The target is a polymerase nucleotidyl transferase domain-containing protein from Microbacterium.

Target sequence: MTVATGLADEIGRDAARADALQRQARDLLLDATHRAAAAGMPQREIARIVRRSQPEVSRLLRQRPPGPLALRVSQQRQRMMDVLTKYGVTDARIFGSVATRTEGPASDIDLLIETQHVLSLGALSRLERELSTIVDSEVDVVPLRGLPDYARGRALAESVPL

Starting minibinder sequence: MSERAREKLLAKYKIHKIYLKDFIEEVKEEIEENPSPEAEERLRELEKELEETEENIKKIIKIFGGEDPDDEELRKLFRIYFR

Folding the sequences together gives this model.
């Protein structure tokens, strides 16, 4: 029988960090591959430089690359998680244009959060400012339970883990 | 304050109102099933914050002009978040 303990929590956090690092590594490769192709580099040359097969490069070029905000968030993920934990956030997800890879020049970073206890509007504002400083961009924090019922399912479906 | 900035501020308060109401309903259910002084105090604190949030919405509308967003306007703001 497994009981939630300090070790179980630590292992769970380590696994989530490992998953996030794997996503970051993939996004770096995807971004680099797309930038090279946009500059006109042939796929065989891209494959040689990034040390991947040409079929893998072709597959990467068929995928939507991360935007600059997505890359910034993944780079600062652990600092963001530390602040979120300090405020009592129990789950955090990215939604909006960063999550759907439809970023534009005016895009914000949108976070969907769950909390065990209600956070005051002042606490939410302070949290937004701390996160914005970390990622050097505007961060909007939205409690899932602050969305009307008709929007919650869509928000979760469009979101990805921070 | 621009109209978009005012709309975003109102949307944040409206979201916060829903957030508080959702927690209030949860605490009311807890009290109904298992009353405790701690749960009653939490309910009073949440209800006070809800009243303050509603008062702030009214102040924003009164000071800066405009209309209270209805459900259609809130859905419009959610389209900004959910493209």
């Amino acid at each position: 029988m497994t009981v939630a303990t300090g070790l179980a929590d630590e292992i769970g956090r380590d696994a989530a960090r490992a998953d996030a690092l794997q996503r970051q590594a993939r996004d770096l490769l995807l971004d680099a591959t797309h930038r090279a192709a946009a500059a006109g580099m042939p796929q065989r040359e891209i494959a040689r430089i990034v040390r991947r097969s040409q079929p893998e490069v072709s597959r990467l070029l068929r995928q939507r690359p991360p935007g600059p905000l997505a890359l910034r968030v993944s780079q600062q993920r652990q600092r963001m998680m530390d602040v979120l934990t300090k405020y009592g956030v129990t789950d955090a997800r990215i939604f909006g244009s960063v999550a759907t890879r439809t970023e534009g020049p005016a895009s914000d970073i949108d976070l969907l959060i769950e909390t065990q206890h209600v956070l005051s509007l002042g606490a939410l504002s302070r949290l937004e400012r701390e996160l914005s400083t970390i990622v050097d961009s505007e961060v909007d924090v939205v409690p899932l339970r602050g969305l009307p019922d008709y929007a919650r399912g869509r928000a979760l479906a469009e979101s990805v883990p921070l | 304050m621009s109209e978009r900035a005012r709309e975003k501020l109102l949307a944040k308060y409206k979201i916060h109102k829903i957030y508080l109401k959702d927690f209030i309903e949860e605490v009311k259910e807890e009290i109904e099933e298992n009353p405790s002084p701690e749960a009653e105090e939490r309910l009073r604190e949440l209800e006070k914050e809800l009243e303050e949030t509603e008062e702030n919405i009214k102040k924003i509308i009164k000071i800066f002009g405009g209309e209270d967003p209805d459900d259609e306007e809130l859905r419009k703001l959610f389209r900004i978040y959910f493209r």

All structures and binding effects here are model predictions, so experiments might show something different.

The first step, Glu49Asp in the binder's second helix, left predicted binding about the same. Glu49 had rested against target Ser120, whereas the shorter aspartate made no lasting contact, suggesting that this contact mattered little. The starting design remained the running best.

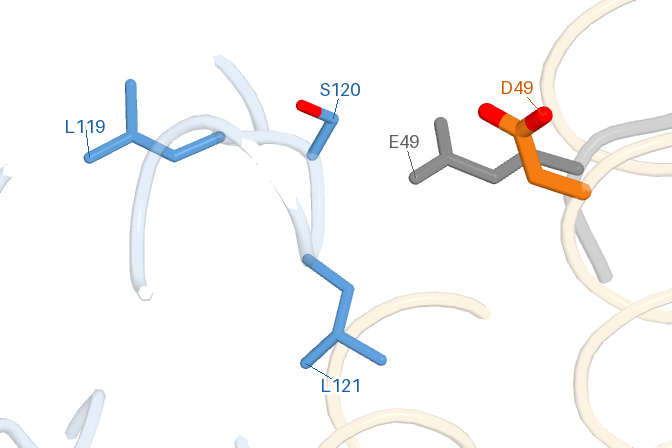
Glu49Asp near target Leu119, Ser120 and Leu121, with the old side chain gray, the new one orange and target residues blue. Here and below, any dashes link polar atoms that lie close in one sampled model; some don't hold up in repeat predictions, and the text doesn't count them.

His16Tyr and Asp22Ser, both in the first helix, were together expected to enhance affinity. Tyr16 kept histidine's packing against target Ser120 and Leu121, reached Leu124 and hydrogen-bonded to the Leu119 backbone. Ser22 traded aspartate's salt bridges with target Arg145 and Arg152 for side-chain and backbone hydrogen bonds to Arg145. The larger ring plausibly covered the leucines better, but either mutation could have supplied the gain. Both entered the running best.

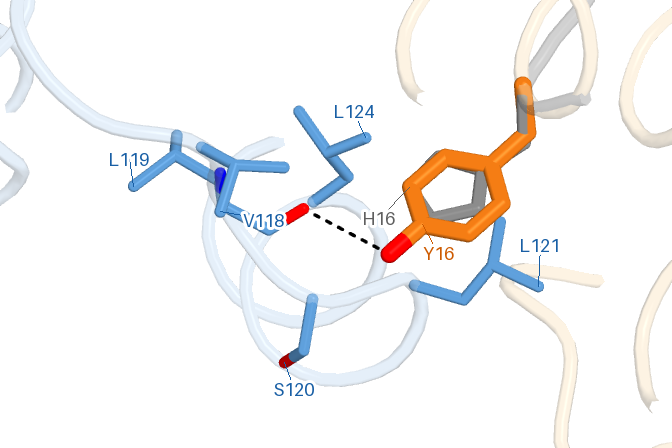
His16Tyr beside target Val118, Leu119, Ser120, Leu121 and Leu124.

With Phe78Leu in the third helix, the modelled interaction got stronger. Phe78 had no stable target contact in the running best, while leucine settled against target Pro148. Binder Phe82 also gained packing on target Asp140 and Val142, so the smaller side chain may have let this end of the binder seat more closely. Leu78 was carried forward.

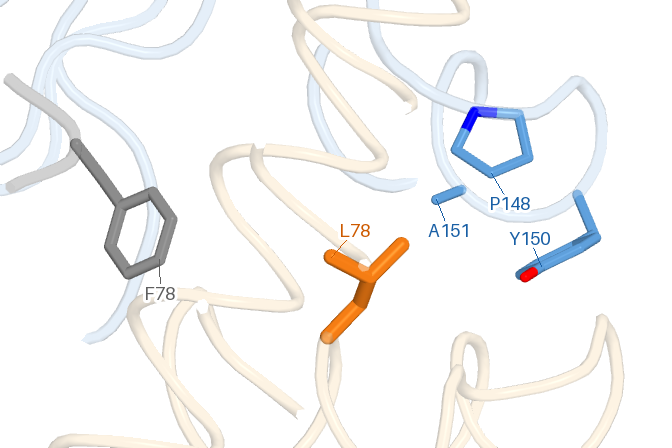
Phe78Leu near target Pro148, Tyr150 and Ala151, with the old binder laid onto the new pose.

The next step paired Arg79Glu in the third helix with Phe82Leu in the C-terminal loop, and predicted binding was weaker. Glu79 turned a like-charge approach to target Arg154 into a salt bridge. Leu82, however, held only target Phe95, giving up the ring's contacts with Asp140 and Val142. Lost packing may have outweighed the better charge match, and neither mutation was kept.

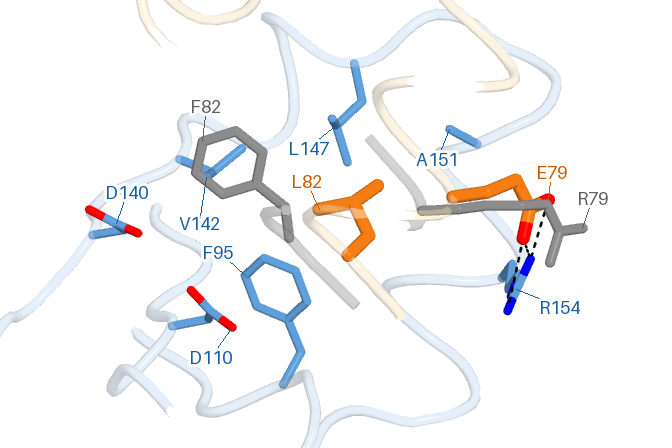
Phe82Leu and Arg79Glu with target Phe95, Asp140, Val142 and Arg154.

Combining Phe82Leu with the loop mutation Glu67Gly was predicted to destabilize the complex. Neither residue at binder position 67 engaged the target. Leu82 lay against target Phe95, Ala151 and Ala155, again leaving Asp140 and Val142, and binder Asp71 and Arg75 lost their backbone hydrogen bonds with target Tyr150. The pair was dropped.

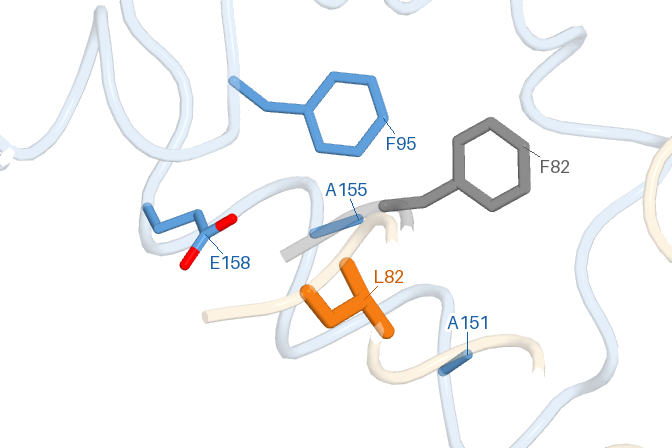
Phe82Leu near target Phe95, Ala151 and Ala155, with the old binder laid onto the new pose.

Glu30Lys in the first helix and Ser36Thr in the following loop made no appreciable difference to predicted affinity. Both positions stayed clear of the target before and after, which probably explains why even a charge reversal was tolerated. The running best stood.

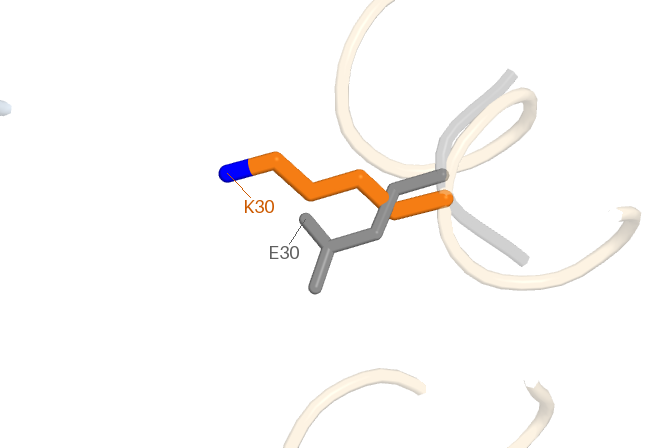
Glu30Lys, with no target residue close enough to be drawn.

Carrying Phe82Leu alone, the binder was predicted to bind more weakly. Leucine again exchanged target Asp140 and Val142 for Ala151 and Ala155 while keeping Phe95. This mutation was therefore enough to incur a penalty by itself, possibly because a flat ring spans these strand residues better than a branched side chain does. Phe82 stayed.

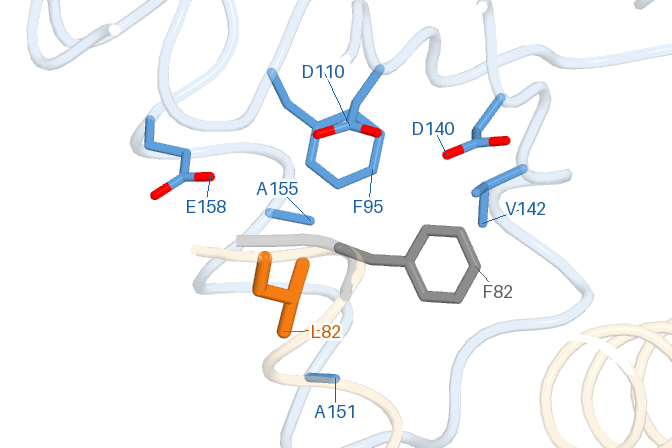
Phe82Leu among target Phe95, Asp140, Val142, Ala151 and Ala155.

When Ile60Leu in the second helix accompanied Phe82Leu, the modelled interaction got weaker. Binder position 60 was off the interface with either side chain, and Leu82 shifted toward the same target alanines. Binder Tyr81 picked up target Phe95, Asp140 and Val142, apparently without making up for Phe82. Both mutations were discarded.

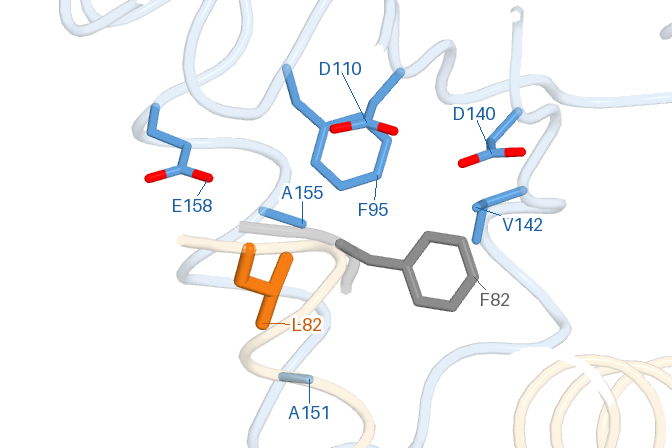
Phe82Leu with target Phe95, Asp140, Val142, Ala151 and Ala155.

Ile61Phe, also in the second helix, was expected to reduce affinity. Neither side chain contacted the target, so direct contacts offer no explanation. The binder did lose its hydrogen bonds with target Tyr150 and the contact from Phe82 to target Asp140, hinting that the added bulk disturbed its helix packing. Ile61 was retained.

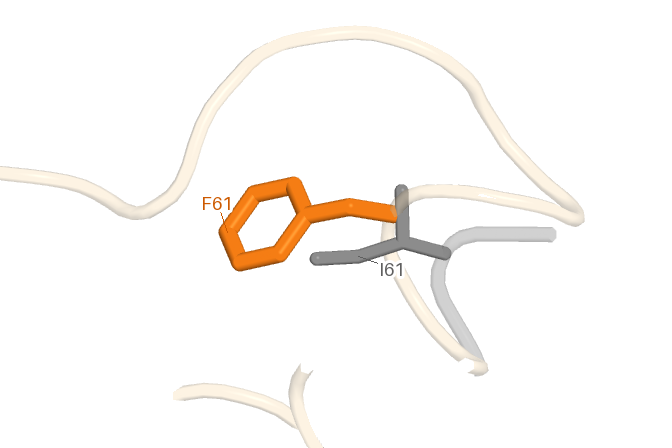
Ile61Phe, with no target residue near enough to show.

Leu78Ala in the third helix gave weaker predicted binding and was not kept. Alanine no longer reached target Pro148, and binder Asp71 and Arg75 each lost a contact with target Tyr150. Since leucine had also outperformed phenylalanine, this position appeared to suit a medium-sized hydrophobic side chain.

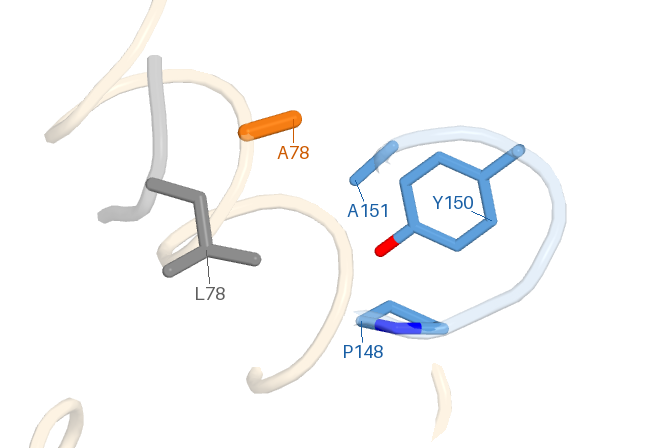
Leu78Ala beside target Pro148, Tyr150 and Ala151.

Leu74Ile, one turn earlier in that helix, was predicted to destabilize the complex. Both side chains only grazed target Pro148 and Tyr150, but neighboring binder Arg75 lost its packing and backbone hydrogen bond with Tyr150. Isoleucine branches close to the backbone and is less suited to helices, which may have shifted this segment. Leu74 stayed.

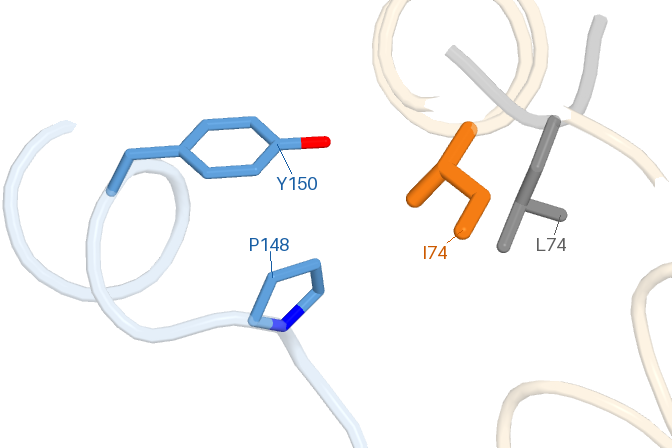
Leu74Ile near target Pro148 and Tyr150.

With Phe82Trp in the C-terminal loop, the binder was predicted to bind more weakly. Tryptophan kept target Phe95 and reached Ala155 but, like leucine, left Asp140 and Val142. Aromatic character alone seemed insufficient, with the fit depending on phenylalanine's size and shape. The running best was unchanged.

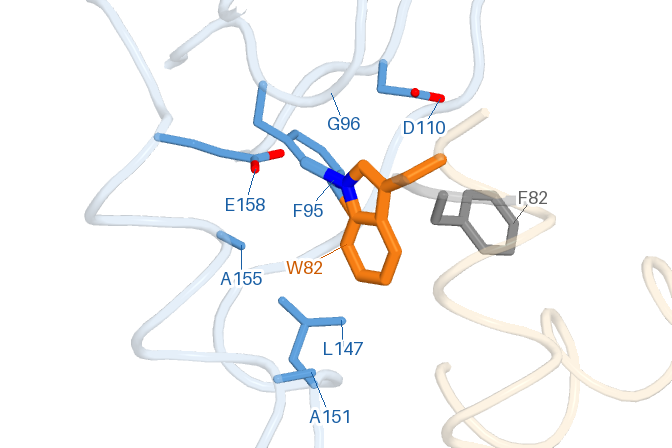
Phe82Trp among target Phe95, Leu147, Ala151 and Ala155.

Tyr16His and Ser22Asp restored the original first-helix residues and were expected to reduce affinity. His16 kept a hydrogen bond to the target Leu121 backbone but lost the one to Leu119, along with packing on Leu124. Asp22 formed a salt bridge with target Arg145 in place of serine's hydrogen bonds. Tyr16 and Ser22 were retained, their separate contributions still unresolved.

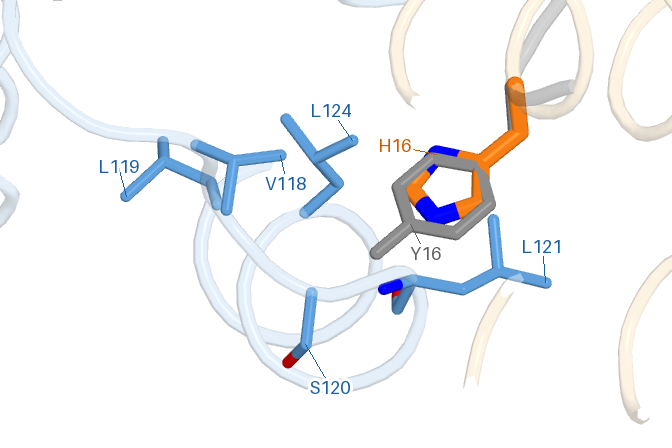
Tyr16His beside target Leu119, Ser120, Leu121 and Leu124.

After Arg79Lys in the third helix, the modelled interaction got weaker. Arginine had sat near the like-charged target Arg154, whereas lysine had no persistent target contact. Relieving that apparent repulsion might have been expected to help, and although binder Phe82 slipped off target Asp140, the contacts gave no clear explanation. Arg79 stayed.

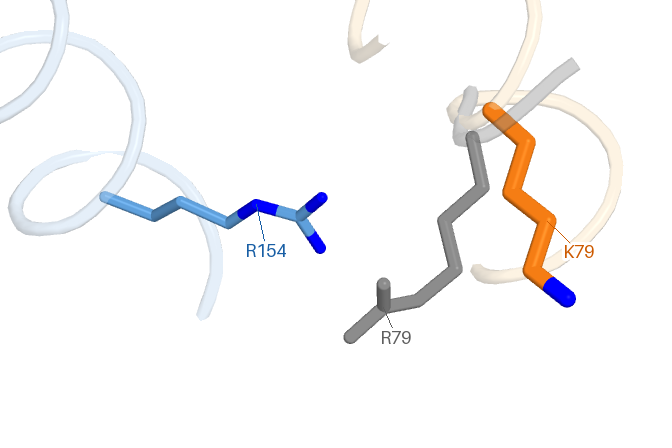
Arg79Lys near target Arg154.

The step combining Phe23Gln and Glu26Asp in the first helix made predicted binding far weaker. Phe23 had covered target Gln116, His117, Val118 and Arg145, while glutamine touched only Val118. Asp26 preserved the salt bridge to Arg145, although binder Ser22 lost its backbone hydrogen bond to that residue. Removing the broad aromatic surface was the likelier cause, but the shorter acid may have contributed. Neither was adopted.

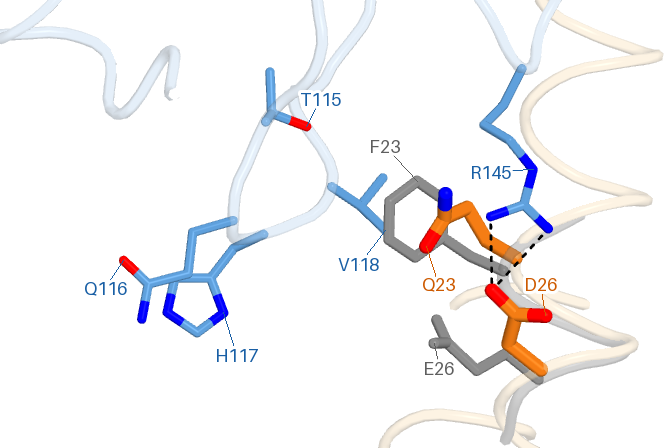
Phe23Gln and Glu26Asp with target Gln116, His117, Val118 and Arg145.

Glu26Leu on its own was predicted to destabilize the complex. Glutamate's salt bridge with target Arg145 gave way to a glancing contact, and binder Ser22 again lost its backbone hydrogen bond there. A nonpolar side chain cannot balance arginine's charge, which likely accounts for the loss. Glu26 was retained.

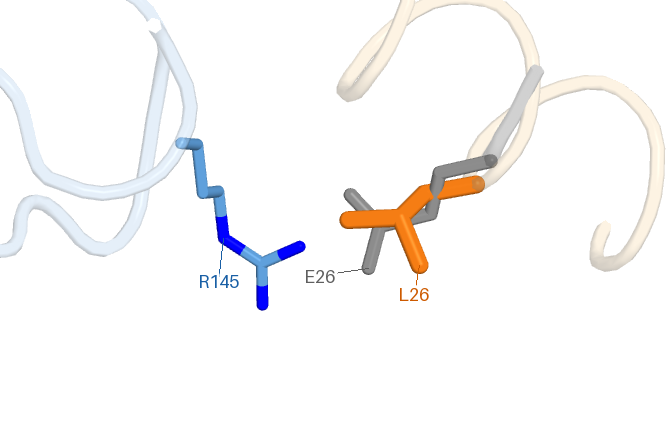
Glu26Leu beside target Arg145.

For Ile15Met in the first helix, predicted binding was weaker. Isoleucine had packed against target Val142 and Gly146, but methionine kept only Gly146. The compact, branched side chain probably filled this shallow hydrophobic spot better than a long, flexible one. Ile15 stayed.

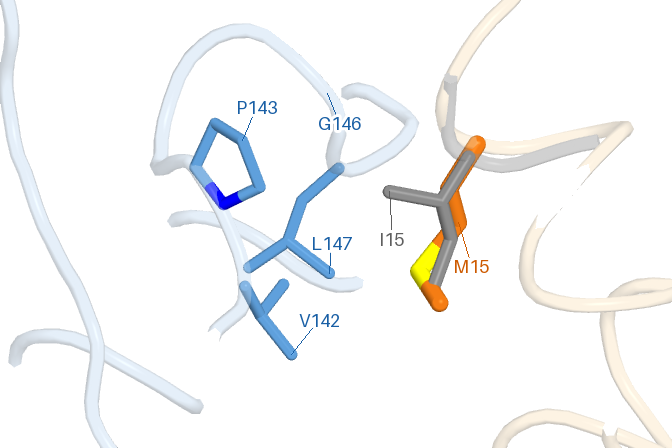
Ile15Met near target Val142, Pro143, Gly146 and Leu147.

Tyr16Trp, at the next position, was expected to reduce affinity. Tryptophan kept target Leu121 and Leu124 and reached Glu128 and Pro143, but lost Ser120 and tyrosine's hydrogen bonds to the Leu119 and Leu121 backbone. Binder Lys8 also lost its salt bridge with target Glu138. The wider ring apparently could not repay those polar contacts, and it was not kept.

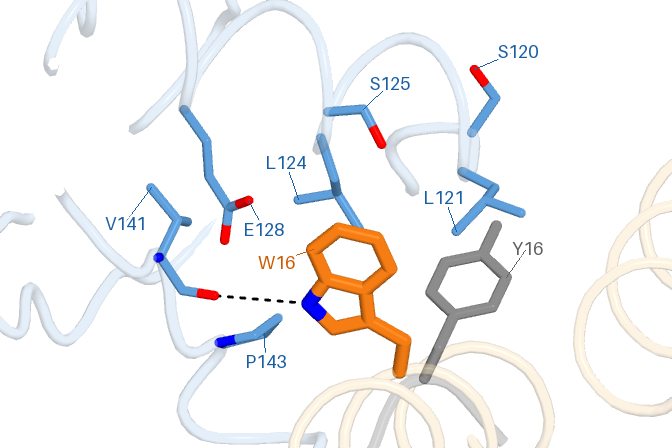
Tyr16Trp among target Ser120, Leu121, Leu124, Glu128 and Pro143.

The best design overall carried His16Tyr, Asp22Ser and Phe78Leu. It was predicted to bind far more tightly than the starting design, with a confidently modelled interface.

Final sequence: MSERAREKLLAKYKIYKIYLKSFIEEVKEEIEENPSPEAEERLRELEKELEETEENIKKIIKIFGGEDPDDEELRKLLRIYFR

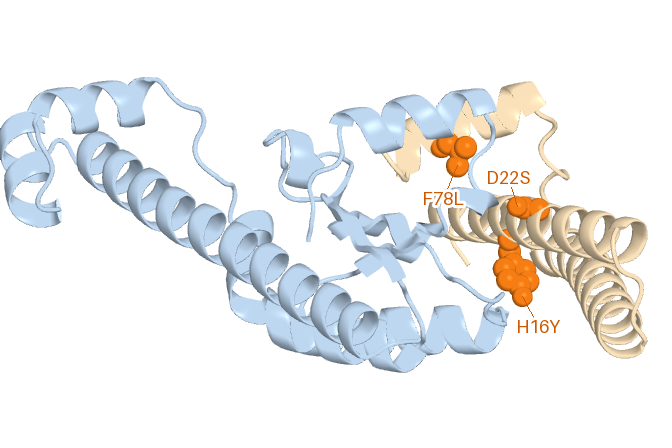
The whole final complex, with the target pale blue, the binder pale orange and side chains that differ from the start as orange spheres.

On the binder's first helix, the predictions favored branched Ile15 against target Val142 and Gly146, and Tyr16 combining packing and hydrogen bonds across target Leu119 to Leu124. Around target Arg145 they favored small, polar Ser22, tested only alongside position 16, and acidic Glu26. Aromatic Phe23 covered the target's Gln116 to Val118 loop and was probably a major anchor. Binder Lys8 and Lys12 paired with target Asp108, Glu128, Glu138 and Asp140, and Tyr19 contacted target Thr115, Val118, Leu119 and Pro143, although these three binder positions were never varied.

Toward the binder's C-terminus, the predictions favored medium-sized Leu78 on target Pro148 and Phe82 across target Phe95, Asp140 and Val142, with binder Asp71 and Arg75 held against target Tyr150. They disfavored tryptophan at binder positions 16 and 82, leucine at 26 and 82, methionine at 15, and alanine or phenylalanine at 78. They also argued for leaving Ile61, Leu74 and Arg79 in place, since changes there weakened modelled binding even without removing an obviously favorable contact of their own.